Client: The target is a transcriptional repressor from Hyphomicrobiales: MPTTAPLSRNNQLVLDRLTQSAGPLSAYELLDALREDGLRAPPQIYRALKWLGEHGLVHKLESANAYVACAHASCCGGERCATSQTVFFLCDGCGGVEELNGSALAKDLAGLSEQIGFAAQGANLEVHGQCAACQAS
The starting nanobody is: EVQLVESGGGLVQAGGSLGLSCSASGLTLSYGSNGWYRQAPGKQREFVARIKSGGSTNYADTVKGRFTISRDNAKNTVYLQMNSLKPEDTAVYYCSSVQRRFTPYWGQGTLVTVSS

The predicted pose of the binder on its target:
């Protein structure tokens, strides 16, 4: 349910480009990709990323210093996600990224949190590796 | 229907140059990672060059400094400029694109023969 409210034109353009992309895009890469759509100044991209991030529609991958659209928008910052475990698989070869629900890891994460008395409210995991296409070489 | 169509292969003398192109239909190349692989007879397919969705590039060590990958987003086409060709570069060259969900697409290949 990614479009529960109307987006501004610039927010929609940024979200669409991230949604179409196989890999995360930096703010600079977004600016370059959307220049012909009229987004030519860095503040336009940063305002869109800020708004989209606050509304749970994009996530910044810290290991890549780049952004992805959230496949489950409420899981990145909304209230719908029951487990709040999201796993991002990043391919070091092609640069692709895929988001999976990490609920299968909930027991293990709960066990680790219990060891230090930590009340976890969710997790975003970044897993680096190689996809099948990149392994084939 | 998705198609990747390579062209530009042929016979070239060692030390020469050749440009390959790969036109795509049914997908947008800039949304994914686009690459060139090659396979010589009796050998495994090997990576040659890649251009990612954000524009960054990677090359196999054996071709660095000699080959250049580029993409024309308006034409939905990826290119491989091959310079200083050697007989060891003889292979069928395949265009590839890895799209969302790590979904690979392959062209049918174009033969490059480098004679000494």
């Amino acid at each position: 349910m990614p479009t529960t409210a109307p987006l501004s034109r610039n927010n929609q353009l940024v979200l669409d480009r991230l949604t179409q992309s196989a890999g995360p895009l930096s703010a600079y890469e977004l600016l370059d990709a959307l220049r012909e759509d009229g987004l030519r100044a860095p503040p336009q991209i940063y305002r869109a990323l800020k708004w989209l991030g606050e509304h749970g529609l994009v996530h910044k991958l810290e290991s890549a210093n780049a952004y992805v659209a959230c496949a489950h928008a409420s899981c990145c910052g909304g209230e719908r996600c029951a487990t709040s475990q999201t796993v991002f698989f990043l391919c070091d070869g092609c640069g692709g990224v895929e988001e999976l629900n990490g609920s299968a890891l909930a027991k293990d994460l709960a066990g680790l949190s219990e060891q230090i008395g930590f009340a976890a409210q969710g997790a975003n995991l970044e897993v680096h590796g190689q996809c099948a296409a990149c392994q084939a070489s | 229907e998705v198609q990747l169509v390579e062209s530009g292969g042929g016979l070239v003398q060692a030390g020469g140059s050749l440009g390959l192109s790969c036109s795509a239909s049914g997908l947008t190349l800039s949304y994914g990672s686009n690459g060139w692989y090659r396979q010589a007879p009796g050998k495994q397919r090997e990576f040659v060059a890649r251009i990612k969705s954000g524009g960054s590039t990677n090359y196999a060590d054996t071709v660095k400094g000699r080959f250049t990958i580029s993409r024309d987003n308006a034409k939905n086409t990826v290119y491989l400029q091959m310079n200083s060709l050697k007989p060891e570069d003889t292979a069928v060259y395949y265009c590839s694109s890895v799209q969302r969900r790590f979904t690979p697409y392959w062209g049918q290949g174009t033969l490059v023969t480098v004679s000494s």

Consultant: Every structure and effect on binding described here is computed, not measured.

Client: Numbering sequentially along each chain, what happens with binder tyrosine 31 to serine, arginine 50 to tryptophan, serine 53 to leucine and glycine 54 to asparagine?

Consultant: Together they are predicted to be severely damaging, and no reliable binding pose emerges. In the starting design, our template, Tyr31 in CDR1 lies against target Arg17 and Gln20. In CDR2, Arg50 hydrogen-bonds to the target's Gly93 backbone and Ser53 to its Ser21, while Gly54 grazes its Leu25 and Glu29. Several polar contacts are put at risk, but no single replacement can be blamed.

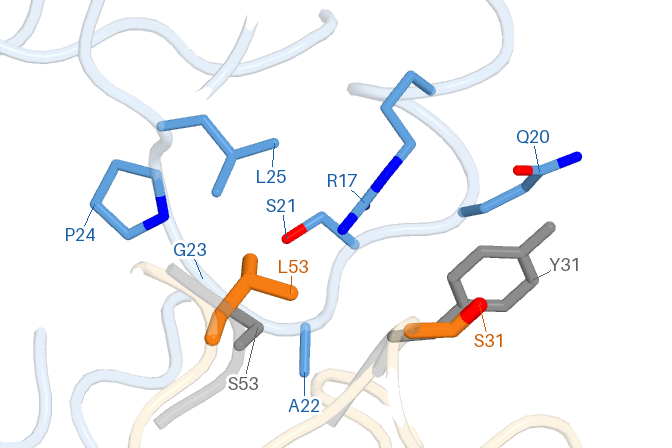
Tyrosine 31 to serine and serine 53 to leucine, overlaid on the template's pose near target Arg17, Gln20 and Ser21, with old side chains gray, new ones orange and target residues blue. Here and below, any dashes link polar atoms that lie close in one sampled model; the text follows the consensus of the predictions, so the two can differ.

Client: What about serine 30 to glutamate, serine 33 to glutamine, glutamine 99 to leucine and arginine 100 to asparagine?

Consultant: The predicted loss is large, with no credible pose. In the template, the Ser30 backbone bonds to target Arg17, Ser33 rests on target Cys94, and Gln99 brushes target Ala22. Arg100 in CDR3 hydrogen-bonds to the target's Thr19 backbone and lies along its Gln20 to Ala22. Asparagine may lack the reach for this, though the other replacements could also matter.

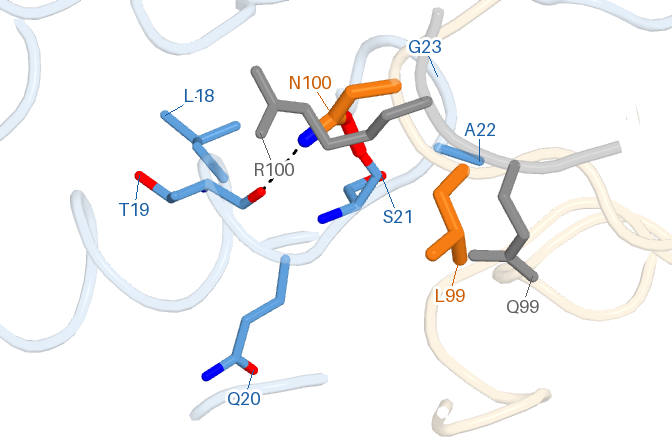
Arginine 100 to asparagine and glutamine 99 to leucine, near target Thr19, Gln20 and Ala22.

Client: And serine 33 to alanine alone?

Consultant: That is predicted to be neutral, so the template stays. Alanine sits against target Cys94 as serine does, and binder Val98 picks up a contact with target Ala133. The hydroxyl seems dispensable at this CDR1 position.

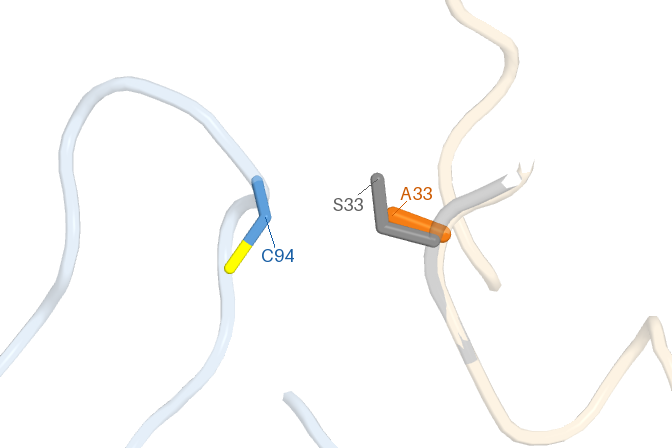
Serine 33 to alanine, beside target Cys94.

Client: How does tyrosine 31 to isoleucine fare?

Consultant: This variant is expected to be a weaker binder. Isoleucine still touches target Gln20 and keeps the backbone hydrogen bond with target Ala22, but loses tyrosine's packing on Arg17 and hydrogen bond to Gln20. A new backbone bond from binder Ser53 to target Arg17 does not make up for it. The long, hydroxyl-tipped ring probably suits these polar helix residues better than a short aliphatic branch.

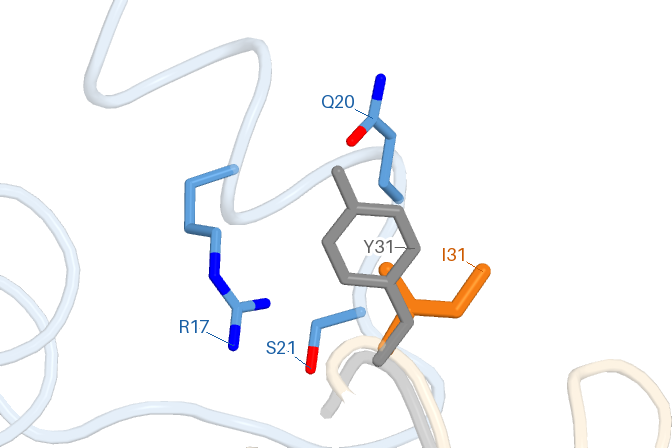
Tyrosine 31 to isoleucine, near target Arg17, Gln20 and Ser21.

Client: What does asparagine 34 to aspartate do?

Consultant: The modelled interface improves, and this variant becomes the template. Neither residue at this CDR1 position makes lasting contact with the target, so the contacts do not explain the gain.

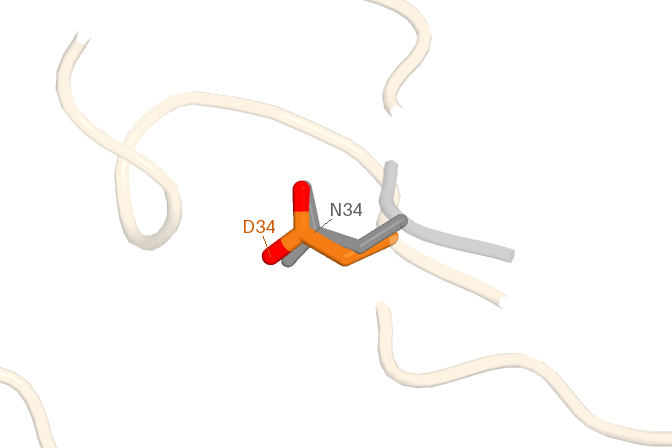
Asparagine 34 to aspartate, with no target residue close enough to draw.

Client: Suppose we take serine 30 to glycine, serine 56 to arginine, valine 98 to glycine and phenylalanine 102 to leucine?

Consultant: The set is predicted to be strongly deleterious and yields no dependable pose. Template Ser56 has no stable target contact, and Ser30 binds through its backbone. In CDR3, however, Val98 covers target Cys94, while Phe102 nestles among target Cys91, Gly96, Val97, Glu98 and Cys131. Shrinking both plausibly removes important nonpolar packing, although neither is isolated here.

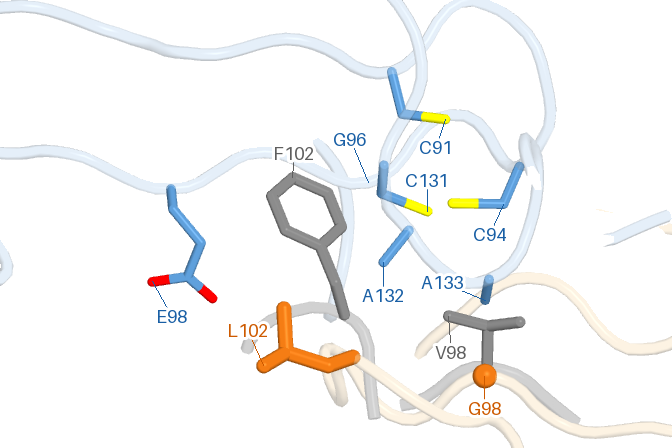
Phenylalanine 102 to leucine and valine 98 to glycine, overlaid on the template's pose near target Cys91, Cys94, Glu98 and Cys131.

Client: What about arginine 100 to aspartate?

Consultant: The modelled interface deteriorates sharply, leaving no convincing pose. In this template Arg100 lies against target Gln20 and Ala22. Aspartate is much shorter and reverses the charge, which may be unwelcome with target Glu98 nearby.

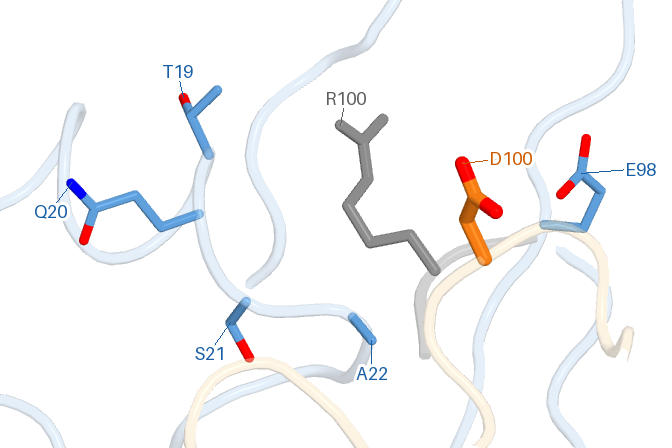
Arginine 100 to aspartate, near target Gln20, Ala22 and Glu98.

Client: And arginine 100 to glutamate?

Consultant: This is expected to be a far weaker binder, also without a reliable pose. Being longer than aspartate does not rescue it. Both results suggest that the site by target Gln20 and Ala22 disfavors negative charge, needs arginine's full reach, or both.

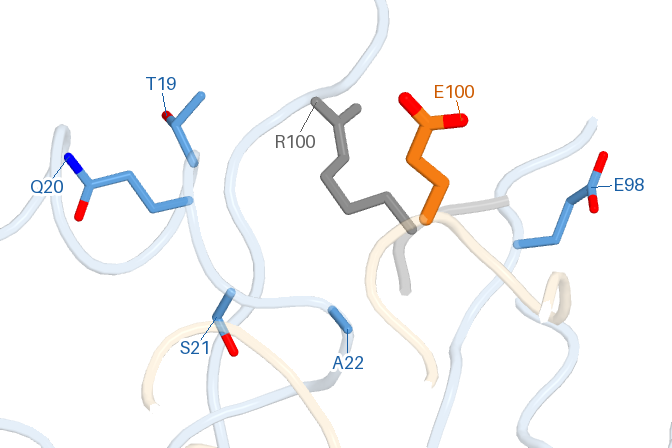
Arginine 100 to glutamate, near target Gln20, Ala22 and Glu98.

Client: How about arginine 50 to methionine, valine 98 to isoleucine, arginine 101 to histidine and phenylalanine 102 to tryptophan?

Consultant: The combination is predicted to be advantageous, and all four enter the template. Ile98 keeps target Cys94 and, being larger, also reaches Ala133. Arg101 only skims target Glu98, whereas His101 packs against it and hydrogen-bonds through both backbone and side chain. Meanwhile Met50 retains target Cys94 but gives up Gly93, and Trp102 loses target Cys91 and Val97. The new contacts may outweigh those lost, but credit cannot be divided.

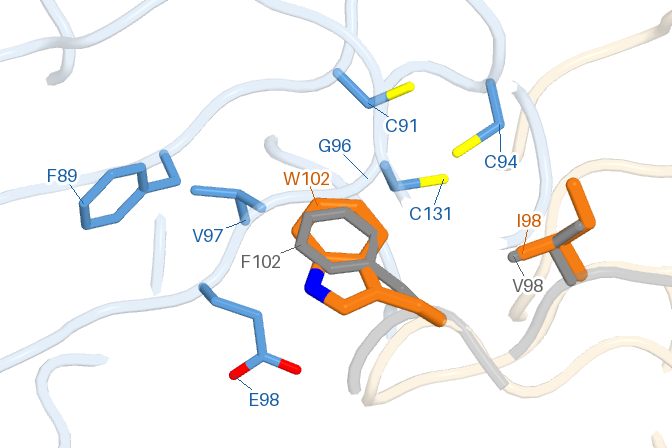
Phenylalanine 102 to tryptophan and valine 98 to isoleucine, near target Cys91, Cys94, Glu98 and Cys131.

Client: What follows from methionine 50 to arginine, serine 53 to alanine and tryptophan 102 to phenylalanine?

Consultant: There is a predicted gain, making this the template. Arg50 restores the hydrogen bond to the target's Gly93 backbone, which methionine's side chain cannot donate. Phe102 regains target Cys91 and Val97 and also touches Cys94, hinting that the smaller ring fits better. Ala53 gives up the hydrogen bond to target Ser21, and His101 loses its backbone bond to target Glu98. The two reversions are plausible contributors, though neither is tested alone.

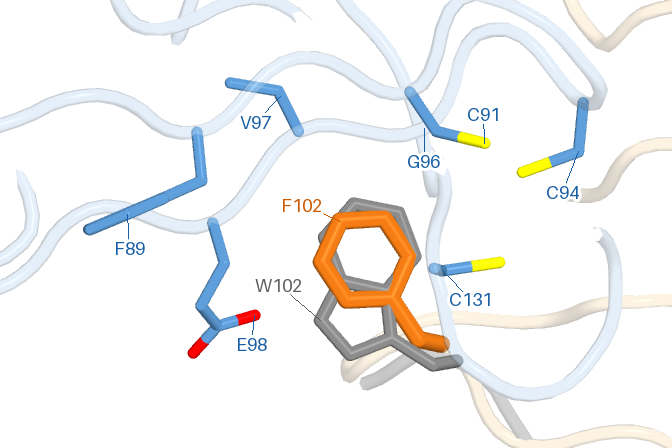
Tryptophan 102 to phenylalanine, among target Cys91, Cys94, Val97 and Cys131.

Client: And lysine 52 to isoleucine?

Consultant: It is predicted to be tolerated, without displacing the template. This CDR2 lysine lies over target Cys94 and Gly95. Isoleucine keeps only Cys94, and binder Arg50 loses its own packing on that cysteine. A positive charge at position 52 appears unnecessary.

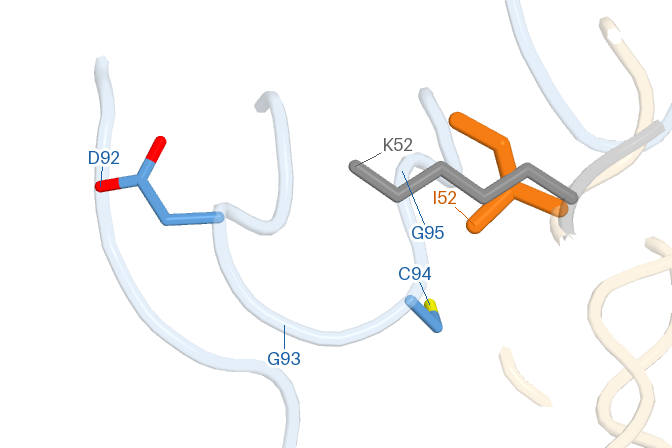
Lysine 52 to isoleucine, beside target Cys94 and Gly95.

Client: What about serine 33 to glycine, lysine 52 to arginine and isoleucine 98 to valine?

Consultant: The modelled interface is about as good as before, so the template holds. Arg52 adds hydrogen bonds to the backbone of target Asp92 and Gly93. Against that, Gly33 loses the bond that Ser33 makes to the target's Cys94 backbone in this template, Val98 no longer reaches target Ala133, and Arg50 slips off Cys94. Gains and losses may simply cancel.

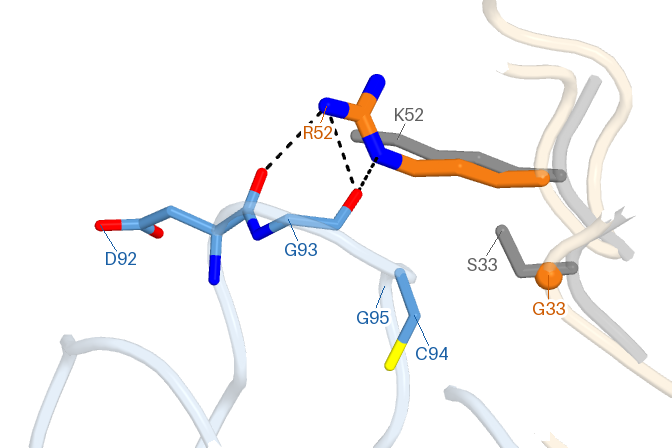
Lysine 52 to arginine and serine 33 to glycine, by the target loop from Asp92 to Gly95.

Client: And serine 33 to lysine, lysine 52 to serine and alanine 53 to asparagine?

Consultant: These are predicted to be highly damaging, with no trustworthy pose. Template Ser33 and Lys52 both meet target Cys94, while Ala53 lightly touches target Arg17, Ser21 and Leu25. Lysine at 33 might crowd the cysteine's loop and serine at 52 might fall short of it, but the effects are inseparable.

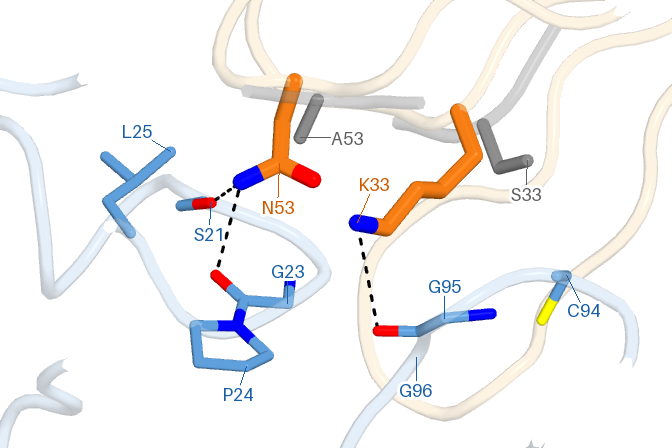
Alanine 53 to asparagine and serine 33 to lysine, near target Ser21, Leu25 and Cys94.

Client: How do serine 30 to asparagine, glycine 54 to alanine, arginine 100 to glycine and phenylalanine 102 to valine fare?

Consultant: A large predicted loss results, and the pose becomes uncertain. Template Ser30 bonds to target Arg17 through its backbone, and Gly54 hardly meets the target. The likelier causes are in CDR3: glycine removes the arginine side chain lying along target Thr19, Gln20 and Ala22, and valine cannot match the ring's spread between target Cys91 and Cys131.

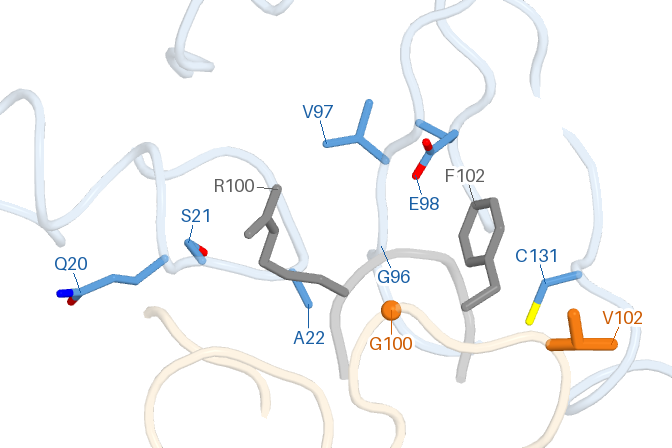
Phenylalanine 102 to valine and arginine 100 to glycine, overlaid on the template's pose near target Gln20, Ala22, Glu98 and Cys131.

Client: What about tyrosine 31 to alanine, lysine 52 to leucine, isoleucine 98 to leucine and proline 104 to leucine?

Consultant: This variant is expected to be a much weaker binder. Ala31 loses the packing on target Arg17 and the hydrogen bond to Gln20. Leu52 loses target Gly95, Leu98 loses target Ala133, and Phe102 comes away from target Cys94. Leu104 touches Ala133 as proline does, and His101 regains its backbone bond to target Glu98. Removing tyrosine probably contributes, given the earlier result with isoleucine.

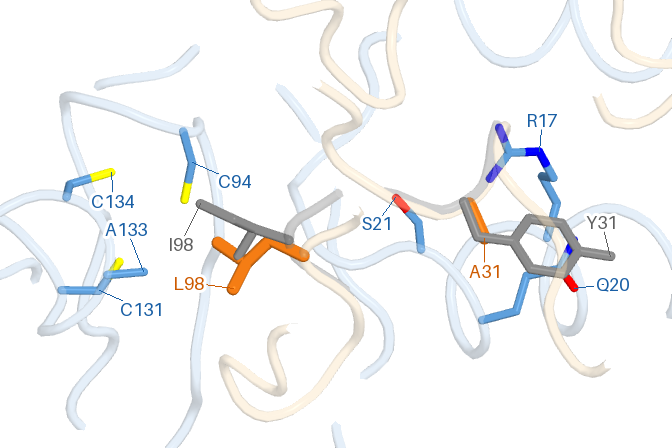
Tyrosine 31 to alanine and isoleucine 98 to leucine, near target Arg17, Gln20, Cys94 and Ala133.

Client: And tyrosine 31 to threonine, arginine 50 to asparagine and glycine 54 to asparagine?

Consultant: The modelled interface deteriorates. Thr31 has a hydroxyl, yet loses tyrosine's hydrogen bond to target Gln20 and contact with Arg17, suggesting that reach matters. Asn50 keeps the bond to the target's Gly93 backbone but no longer packs on Gly93 or Cys94. Asn54 gains packing and a hydrogen bond with target Glu29, and Arg100 settles against target Thr19, apparently too little to compensate.

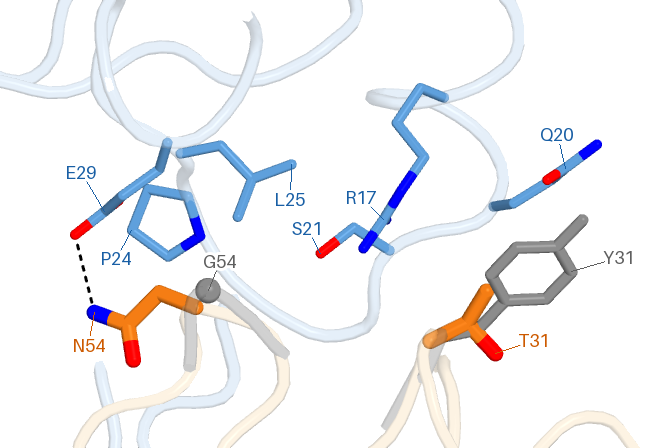
Tyrosine 31 to threonine and glycine 54 to asparagine, near target Arg17, Gln20 and Glu29.

Client: What about serine 33 to threonine, arginine 50 to lysine and phenylalanine 102 to glycine?

Consultant: They are predicted to be severely deleterious, and no credible pose forms. The first two are conservative, though both residues touch the target loop at Gly93 and Cys94. Glycine removes the entire ring from the patch around target Cys91 and Cys131, making it the leading suspect without proving it.

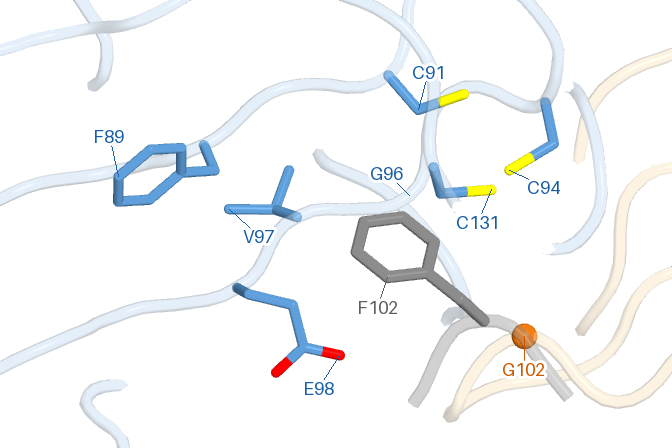
Phenylalanine 102 to glycine, among target Cys91, Cys94, Val97 and Cys131.

Client: Which design comes out best overall?

Consultant: The current template, which has a confidently modelled interface and is expected to be a much stronger binder than the start. It carries asparagine 34 to aspartate, serine 53 to alanine, valine 98 to isoleucine and arginine 101 to histidine.

Its sequence is: EVQLVESGGGLVQAGGSLGLSCSASGLTLSYGSDGWYRQAPGKQREFVARIKAGGSTNYADTVKGRFTISRDNAKNTVYLQMNSLKPEDTAVYYCSSIQRHFTPYWGQGTLVTVSS

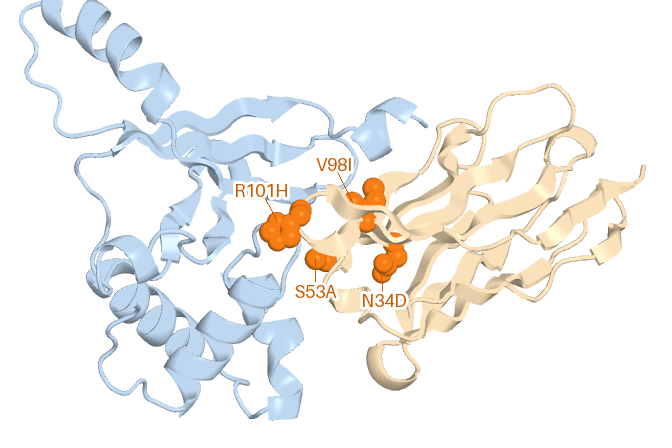
The whole final complex, with the target pale blue, the binder pale orange and side chains that differ from the start as orange spheres.

Client: So what does this target want from a binder?

Consultant: The predictions favor covering two patches. Around target Arg17 to Ala22, they favor long side chains that both pack and hydrogen-bond: binder Tyr31 and Arg100. Around target Cys91 to Glu98, Cys131 and Ala133, they favor an aromatic ring at binder 102, probably phenylalanine, with Arg50 bonding to the loop backbone. Ile98 for nonpolar packing and His101 for hydrogen bonding belong to the best combination, though neither is isolated. Asp34 is favored without a contact explanation. Position 33 accepts small residues, and 52 tolerates isoleucine as well as basic ones.

The predictions argue against acidic residues at 100 and shorter side chains at 31. Shrinking 102 below an aromatic ring also looks risky, although that evidence comes only from combined replacements.